# Designing a minibinder for a MalT-like TPR domain

The helical surface of this MalT-like TPR region domain-containing protein poses a mixed chemical problem. Aliphatic and aromatic side chains lie beside lysines and arginines, so a binder has to cover nonpolar surface while leaving nearby charges either paired or exposed to water. The binder here is a 67-residue minibinder that meets the site with two helices. All structures and binding outcomes described are computed, not measured.

Target sequence: MNKAIAVSALGDSRGAVALYGKAIVIRERLVNIEGRSELAGKLAWVKAYRAIAMIQLGETEKGKREALNTISILRSEIKRTGRSDLTTVLKWLESQIDNKL

Starting binder sequence: SSEEERELAAMLAKIQQGLFNVKMELDAVPDDPSSRKEQEVILDKLDKLLAPLQEYHQKKEAVAAAQ

Backbone model:
């Protein structure tokens, strides 16, 4: 039942994961190669949503691994920059993992 | 209640339509440097869907907790 609702919640769930993946590739290029550091928060959000979408699809171990990797990167970047927009993403993502969703 | 479930379904339908539209738009744009600004505009539309998506998840959790 929760599985059926989660699939419905994401609609074409594999389509959503694919969309987030493409967004990540584009934004990583903008941030890491083109120096668009103001987009780091937007990049972090899409990574977080992709990880959660994977978990909702039933790819739980892969999604958890992606979420933990994103958390690790966020903690490092927050320590380095102090950006509050990154802290917001971190807190949201941690809450999603801790709630066993 | 069935009213809360209908509201959740309506919220989800809007989000699903938005995600589908963004995917169609992004897939139609060539992946080259001349398309970067168009890609950014399309991805801003994706960003605008994140708040409704978070709101949907919060409401869904609240409905589940009320049971």
């Amino acid at each position: 039942m929760n599985k059926a609702i989660a699939v419905s919640a994401l609609g074409d769930s594999r389509g959503a994961v694919a969309l987030y993946g493409k967004a990540i590739v584009i934004r990583e290029r903008l941030v890491n190669i083109e120096g668009r550091s103001e987009l780091a928060g937007k990049l972090a959000w899409v990574k977080a949503y992709r990880a959660i979408a994977m978990i909702q699809l039933g790819e739980t171990e892969k999604g958890k691994r992606e979420a933990l990797n994103t958390i690790s990167i966020l903690r490092s970047e927050i320590k380095r920059t102090g950006r509050s927009d990154l802290t917001t993403v971190l807190k949201w993502l941690e809450s999603q993992i801790d709630n066993k969703l | 209640s069935s009213e809360e479930e209908r509201e959740l379904a309506a919220m989800l339908a809007k989000i699903q339509q938005g995600l589908f539209n963004v995917k169609m738009e992004l897939d139609a744009v060539p992946d080259d440097p001349s398309s970067r600004k168009e890609q950014e505009v399309i991805l801003d539309k994706l960003d605008k869907l994140l708040a409704p998506l978070q709101e949907y998840h919060q409401k869904k959790e609240a409905v589940a907790a009320a049971q």

At the start, binder helix 1 lies against target L19, K22 and I26, while helix 2 runs from target L30 past R27 and K42 to W45, Y49 and W92. Replacements always refer to the binder. Each variant is made from, and compared with, the parent sequence, meaning the best design so far.

1. Consider D44N, L46V and D47E in helix 2. Relative to the parent sequence, predicted affinity is greatly lowered. In the parent, binder D44 forms a salt bridge with target K42, binder D47 pairs with target R27 and K42, and binder L46 rests on target Y20. The variant cannot be placed reliably, so its contacts are unknown. Removing a charge, shortening a nonpolar side chain and lengthening an acid could each contribute. None is kept.

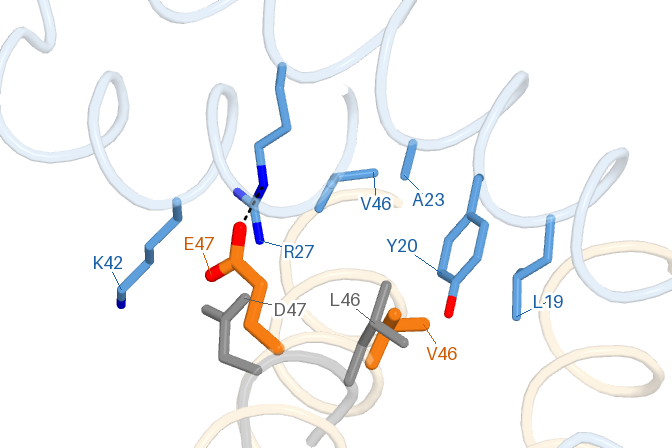
L46V and D47E near target Y20, R27 and K42, with old side chains gray, new ones orange and target residues blue. Only one of the repeated predictions is pictured each time, with dashes for its possible hydrogen bonds; only those that persist from model to model count as bonds in the text.

2. If E40Q and D47Y are introduced, the predicted verdict for binding is severe impairment. Both remove acids from helix 2 that pair with the target, position 40 with target R36 and position 47 with target R27 and K42. No dependable complex emerges, plausibly because this basic patch loses two partners. The parent sequence stands.

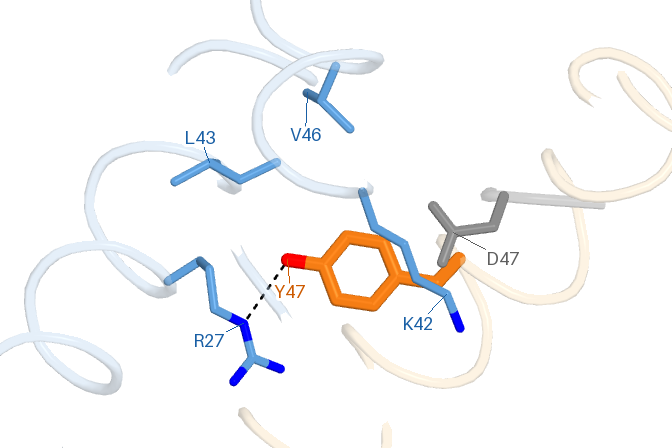
D47Y beside target R27, K42 and V46.

3. In models of the complex, the L50W, H57N and K60V variant binds about as favorably as the parent sequence. Binder L50 contacts target Y49, whereas tryptophan also reaches target Y20, W45 and V46 but lacks the backbone hydrogen bond. Position 57 makes only glancing contact either way, and position 60 gives up its packing against target I5. Touching more residues brings no net gain here, and the variant is set aside.

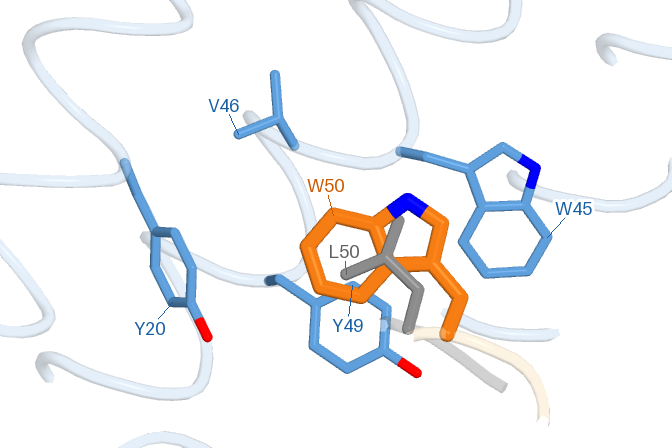
L50W among target Y20, W45, V46 and Y49.

4. L19Y with L43N appears to impair modelled binding greatly. Binder L19 in helix 1 normally meets the target's own L19, and binder L43 in helix 2 nestles against target A23, I26 and R27. The variant has no trustworthy placement. Tyrosine may crowd the first site, or asparagine may be too short and polar for the second. Both leucines stay.

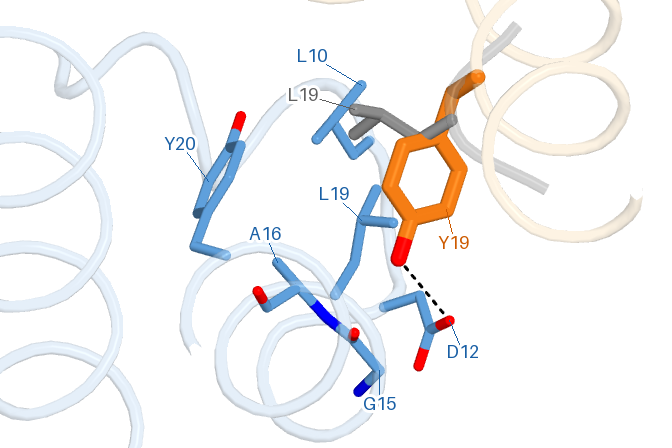
L19Y near target G15, A16, L19 and Y20.

5. In the presence of R36N and L43Y, predicted binding is sharply diminished. Binder R36, in helix 2, touches target L30 and pairs with target E34, although it also lies near the like charge of target R29. Asparagine removes the charge behind both attraction and repulsion, while tyrosine may be too bulky for the site around target A23. Without a reliable structure, these remain inferences. Neither replacement is retained.

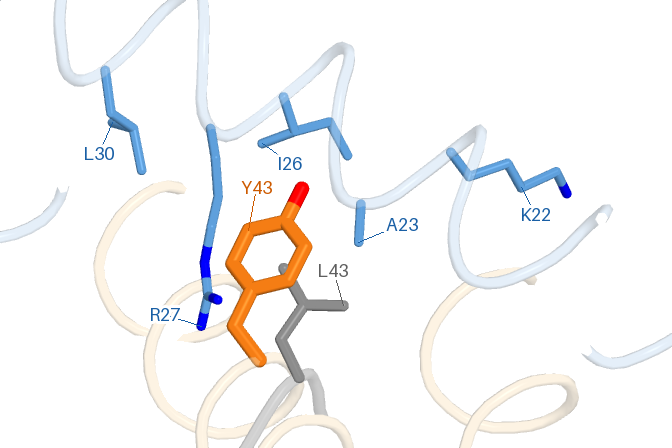
L43Y beside target A23, I26, R27 and L30.

6. Consider Q16L in helix 1 and Q39R in helix 2. Computed affinity falls far below that of the parent sequence. Binder Q16 only brushes the target from S8 to G11, while binder Q39 lies against target I26. The new arrangement is uncertain, but arginine would bring positive charge toward an already basic target helix. The parent is unchanged.

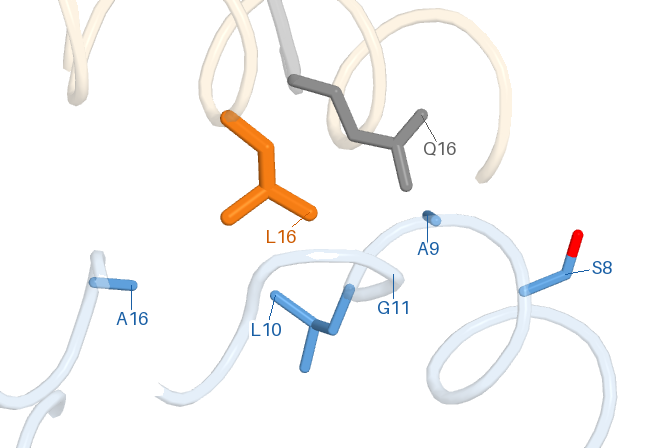
Q16L near target S8, A9, L10 and G11.

7. If Q39R is introduced with E61M, the prediction is a large impairment of binding. Binder E61, late in helix 2, only grazes target Q96 and N99, and the variant yields no convincing complex. Because Q39R recurs with a different partner, suspicion falls on the arginine near target I26, though it is never tested alone. Both replacements are dropped.

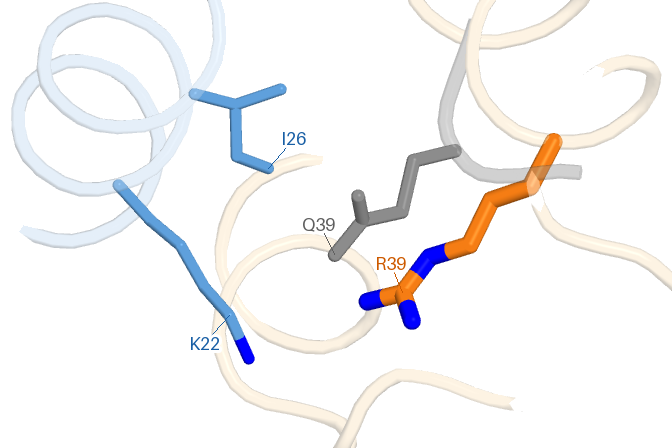
Q39R near target K22 and I26, with the variant laid onto the earlier design's pose.

8. In models of the complex, the D31E and L43Y variant binds far less favorably than the parent sequence. Binder D31, in the connecting loop, forms a salt bridge with target R29. Glutamate keeps the charge, but the structure is too uncertain to show whether the pairing survives. Shared with variant 5, tyrosine at position 43 is the likelier problem, perhaps through crowding. Nothing carries forward.

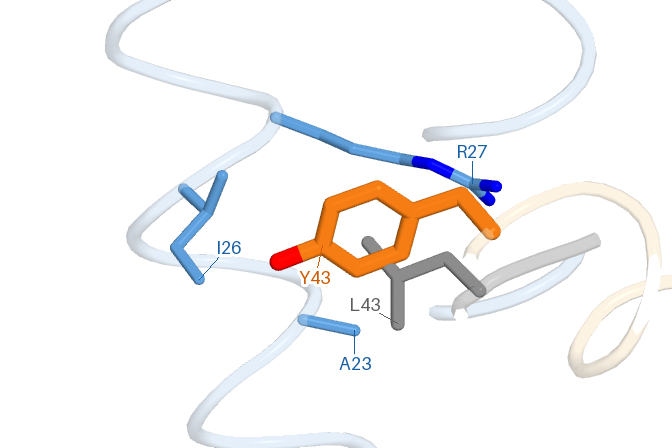
L43Y with target A23, I26 and R27.

9. Q16M and L26D, both in helix 1, appear to impair predicted binding severely. Position 16 has little contact to lose, but binder L26 leans on target K22 and I26. Although aspartate could in principle pair with a lysine, it cannot supply leucine's nonpolar surface. That may explain the result, but no reliable geometry is available to check. The parent sequence remains.

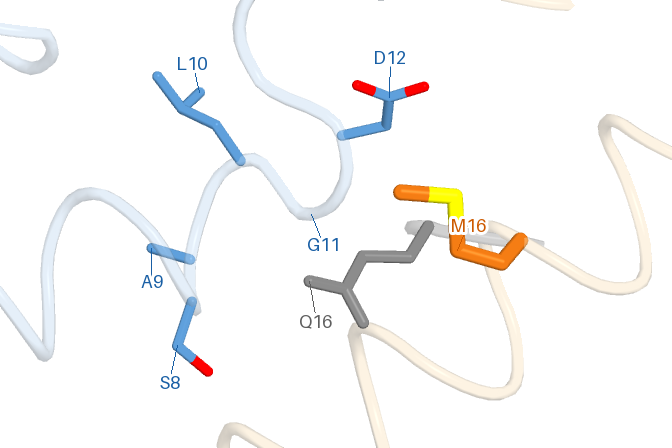
Q16M near target S8, A9, L10 and G11, with the variant laid onto the earlier design's pose.

10. In the presence of K23R and L43E, modelled binding appears essentially unaffected. Arginine at position 23 turns a faint helix 1 contact into packing against target L19. Glutamate at 43 still touches target A23 and I26, keeps the backbone hydrogen bond to target R27 and adds a salt bridge to it. Its methylene groups may partly stand in for leucine. Elsewhere, binder L46 and D47 gain target W45, while binder L26 and Q39 lose target I26. The changes seem to balance, and the parent is kept.

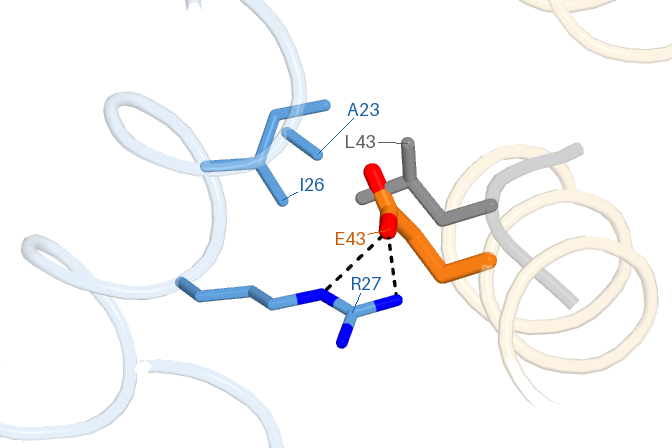
L43E with target A23, I26 and R27.

11. Consider K23L and L26W in helix 1. Relative to the parent sequence, predicted affinity is much lower. The new leucine meets target G15, and tryptophan contacts target K22 and I26 as its predecessor does. However, the binder shifts, gaining contacts with target I5 and W92 but losing the salt bridges from binder D31 and D44 to target R29 and K42. Accommodating the large ring may force this movement. The variant is discarded.

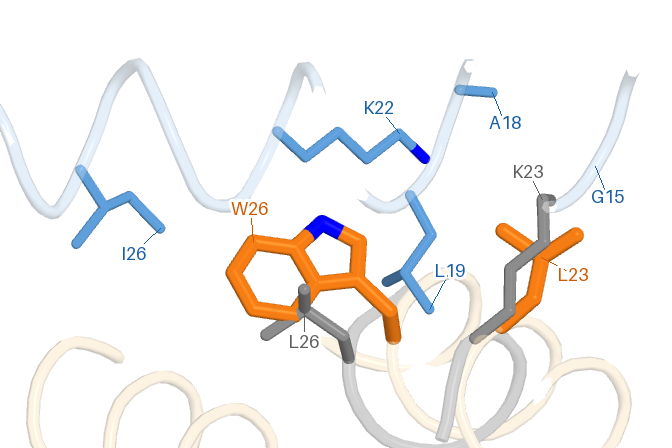
L26W and K23L near target G15, L19, K22 and I26.

12. If D47Q and Y56F are introduced in helix 2, binding is expected to weaken. Glutamine still lies against target K42 and hydrogen-bonds to target R27, but both of aspartate's salt bridges disappear. Position 56 loses a marginal contact with target I5, and the binder shifts, parting its V22 from target L19. Lost charge is a reasonable explanation, although variant 1 cautions that charge alone may not suffice. Neither replacement is adopted.

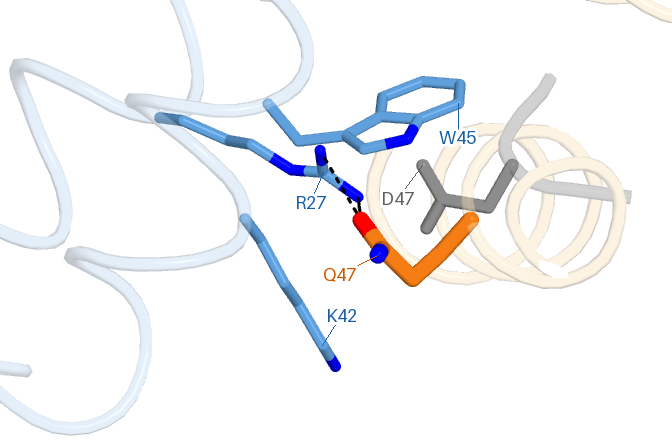
D47Q beside target R27, K42 and W45.

13. In models of the complex, the A13S and V22S variant binds more favorably than the parent sequence. The local contacts in helix 1 do not explain this: position 13 has no steady target contact either way, and serine at 22 touches target L19 less than valine does. The gains lie in helix 2, where binder L46 and D47 engage target W45 and binder H57 meets target W92, perhaps through subtle resettling. Both serines join the parent sequence.

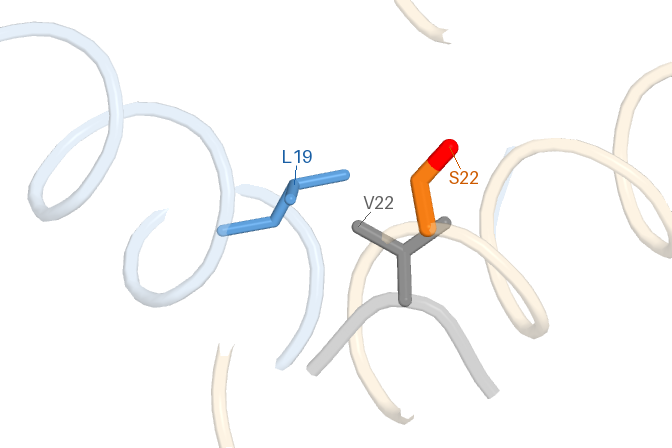
V22S next to target L19.

14. L12Q with Q54L appears to improve predicted binding. In helix 1, position 12 goes from skimming target V7 to resting on target A9. In the current parent, binder Q54 hydrogen-bonds to target Y49 and contacts target T88 and V89. Leucine keeps that packing, adds target W92 and has a backbone hydrogen bond with target Y49, suggesting that this largely nonpolar patch suits it. Binder K23 and L50 also gain contacts, though binder D44 loses its bridge to target K42. Both replacements carry forward, with their separate shares unknown.

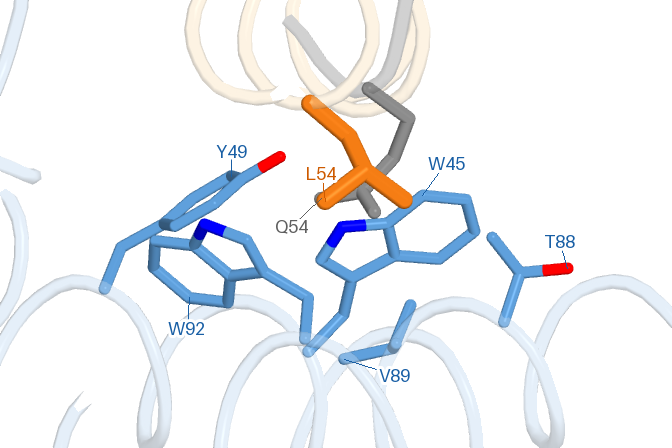
Q54L among target Y49, T88, V89 and W92.

15. In the presence of Q58H and E61P, computed binding is diminished. Binder Q58 only just reaches target T88, while binder E61 now hydrogen-bonds to target Q96. Neither new residue holds a steady contact. The binder also shifts, and despite some gains elsewhere its L50 leaves target W45 and V46. Proline lacks a backbone amide hydrogen and may unsettle the end of helix 2. The parent sequence stands.

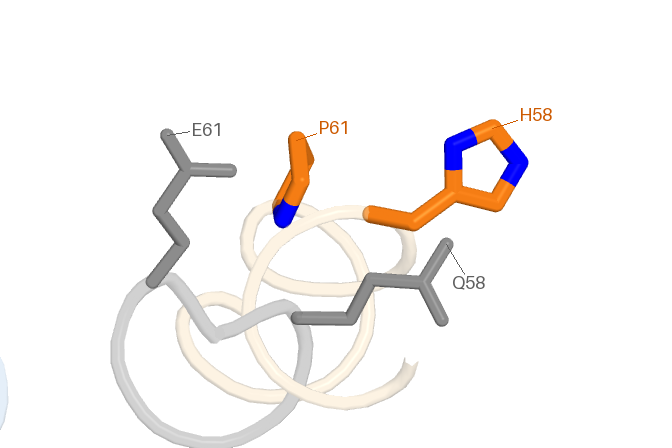
E61P and Q58H, with the old binder laid onto the new pose and no target residue close enough to draw.

16. Consider L54I and H57D in helix 2. Predicted affinity drops steeply relative to the parent sequence. Isoleucine retains only target W92 from leucine's contacts, losing target Y49, T88 and V89. Binder H57 touches target A6, V7 and W92, but aspartate keeps only the alanine. Branching near the backbone may fit position 54 poorly, and a short acid may be ill suited to the nonpolar surroundings of 57. Neither is kept.

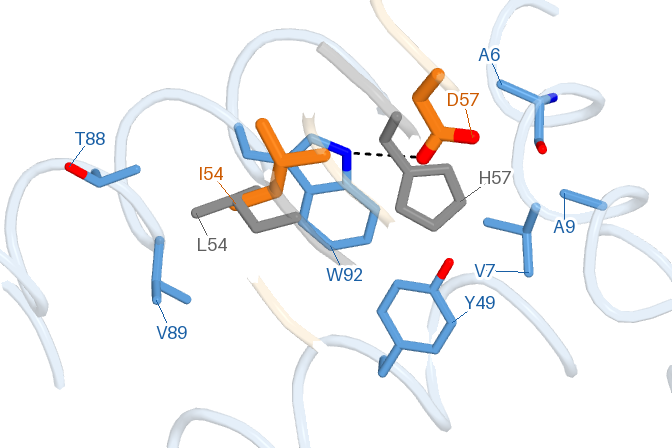
L54I and H57D near target A6, Y49, T88, V89 and W92.

17. If I15V, L46F and K48E are introduced, the predicted verdict for binding is improvement. Binder L46 at this stage contacts target L19, whereas phenylalanine spans target L19, Y20 and V46. Nearby, binder L53 gains target Y20, and binder L50 trades target V46 for K42. Neither valine at 15 nor glutamate at 48 has a steady target contact. Better filling of a nonpolar hollow is the most visible explanation, though the charge reversal could also help near a basic surface. All three enter the parent sequence.

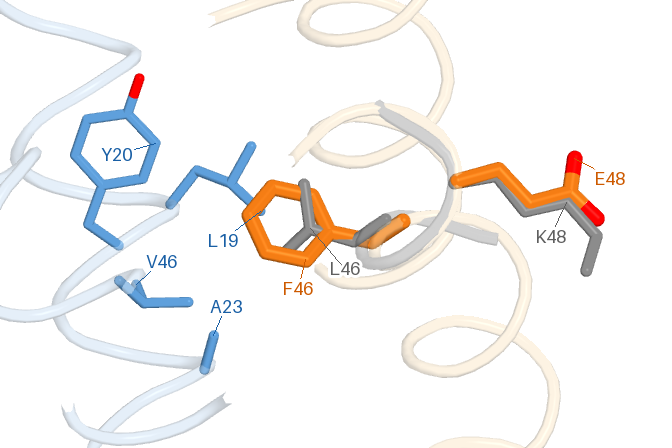
L46F and K48E, with target L19, Y20, A23 and V46.

18. In models of the complex, the F46E and L53M variant binds far less favorably than the parent sequence. Glutamate forms a salt bridge with target R27 but abandons the ring's contacts with target L19, Y20 and V46, and binder D44 loses its own bridge to that arginine. Methionine at 53 keeps target Y49 and loses target Y20. The variant seems to sacrifice packing merely to exchange one ion pair for another, and it is set aside.

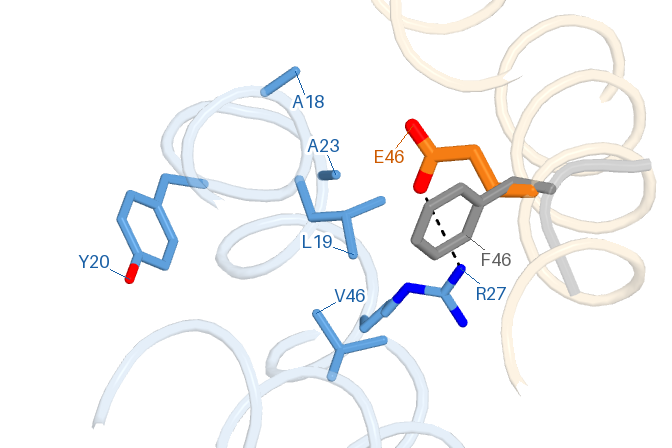
F46E near target L19, Y20, R27 and V46.

19. L26I, F46Y and H57F together appear to impair modelled binding greatly. In the parent, position 26 contacts target K22 and I26, position 46 sits among target L19, Y20 and V46, and position 57 touches target Y49 and W92. The variant finds no credible placement. Altered branching, a buried hydroxyl or the loss of histidine's polarity could each matter, however conservative the replacements look. The parent is retained.

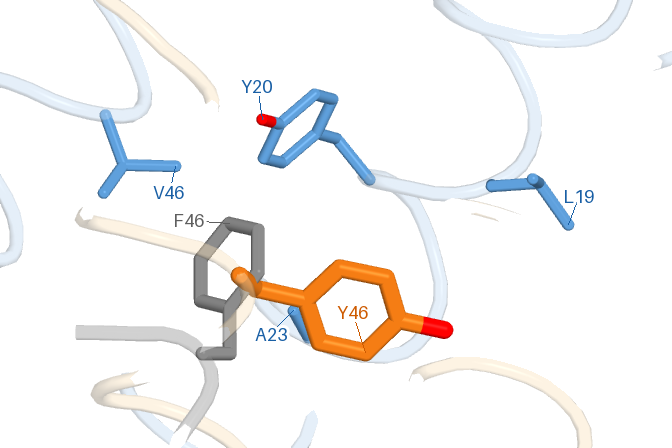
F46Y among target L19, Y20, A23 and V46.

The best design overall is variant 17, which carries L12Q, A13S, I15V, V22S, L46F, K48E and Q54L. It is predicted to bind far better than the starting design, and its interface is modelled with confidence.

Final binder sequence: SSEEERELAAMQSKVQQGLFNSKMELDAVPDDPSSRKEQEVILDKFDELLAPLLEYHQKKEAVAAAQ

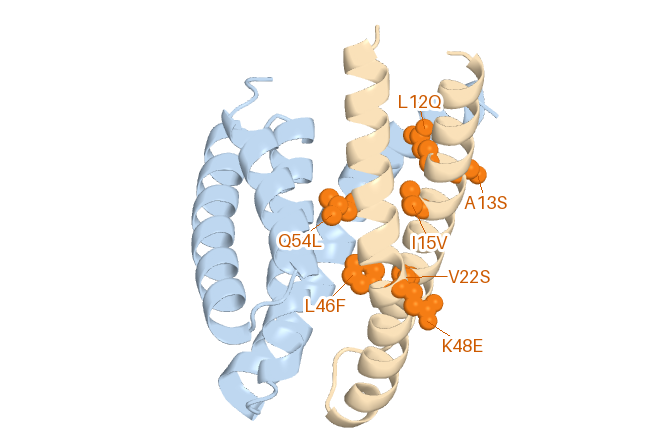
The final complex, with the target pale blue, the binder pale orange and side chains that differ from the start as orange spheres.

For this target, the predictions favor a binder whose second helix carries both acids and well-fitted nonpolar groups. Binder E40 pairs with target R36, binder D44 with target R27, and binder D47 with target R27 and K42. Phenylalanine is favored at position 46, against target L19, Y20 and V46, and leucine at 54, against target T88, V89 and W92. Leucine at 43 covers target A23 and I26, although glutamate is tolerated alongside K23R. Binder L50, L53 and H57 surround target Y49, and binder E61 hydrogen-bonds to target W92 and Q96. Helix 1 contributes leucines at 19 and 26, a small serine at 22 and an aspartate at 27 that pairs with target K22.

The predictions disfavor variants that replace binder D47 or L26, or that place tyrosine or asparagine at 43, arginine at 39 or proline at 61. The same holds for valine, glutamate or tyrosine at 46, and for L54I combined with H57D. Because every variant combines replacements, these single-position preferences are inferences. Together they favor keeping the acids opposite the target's basic patch while matching the shape of the nonpolar surface beside it.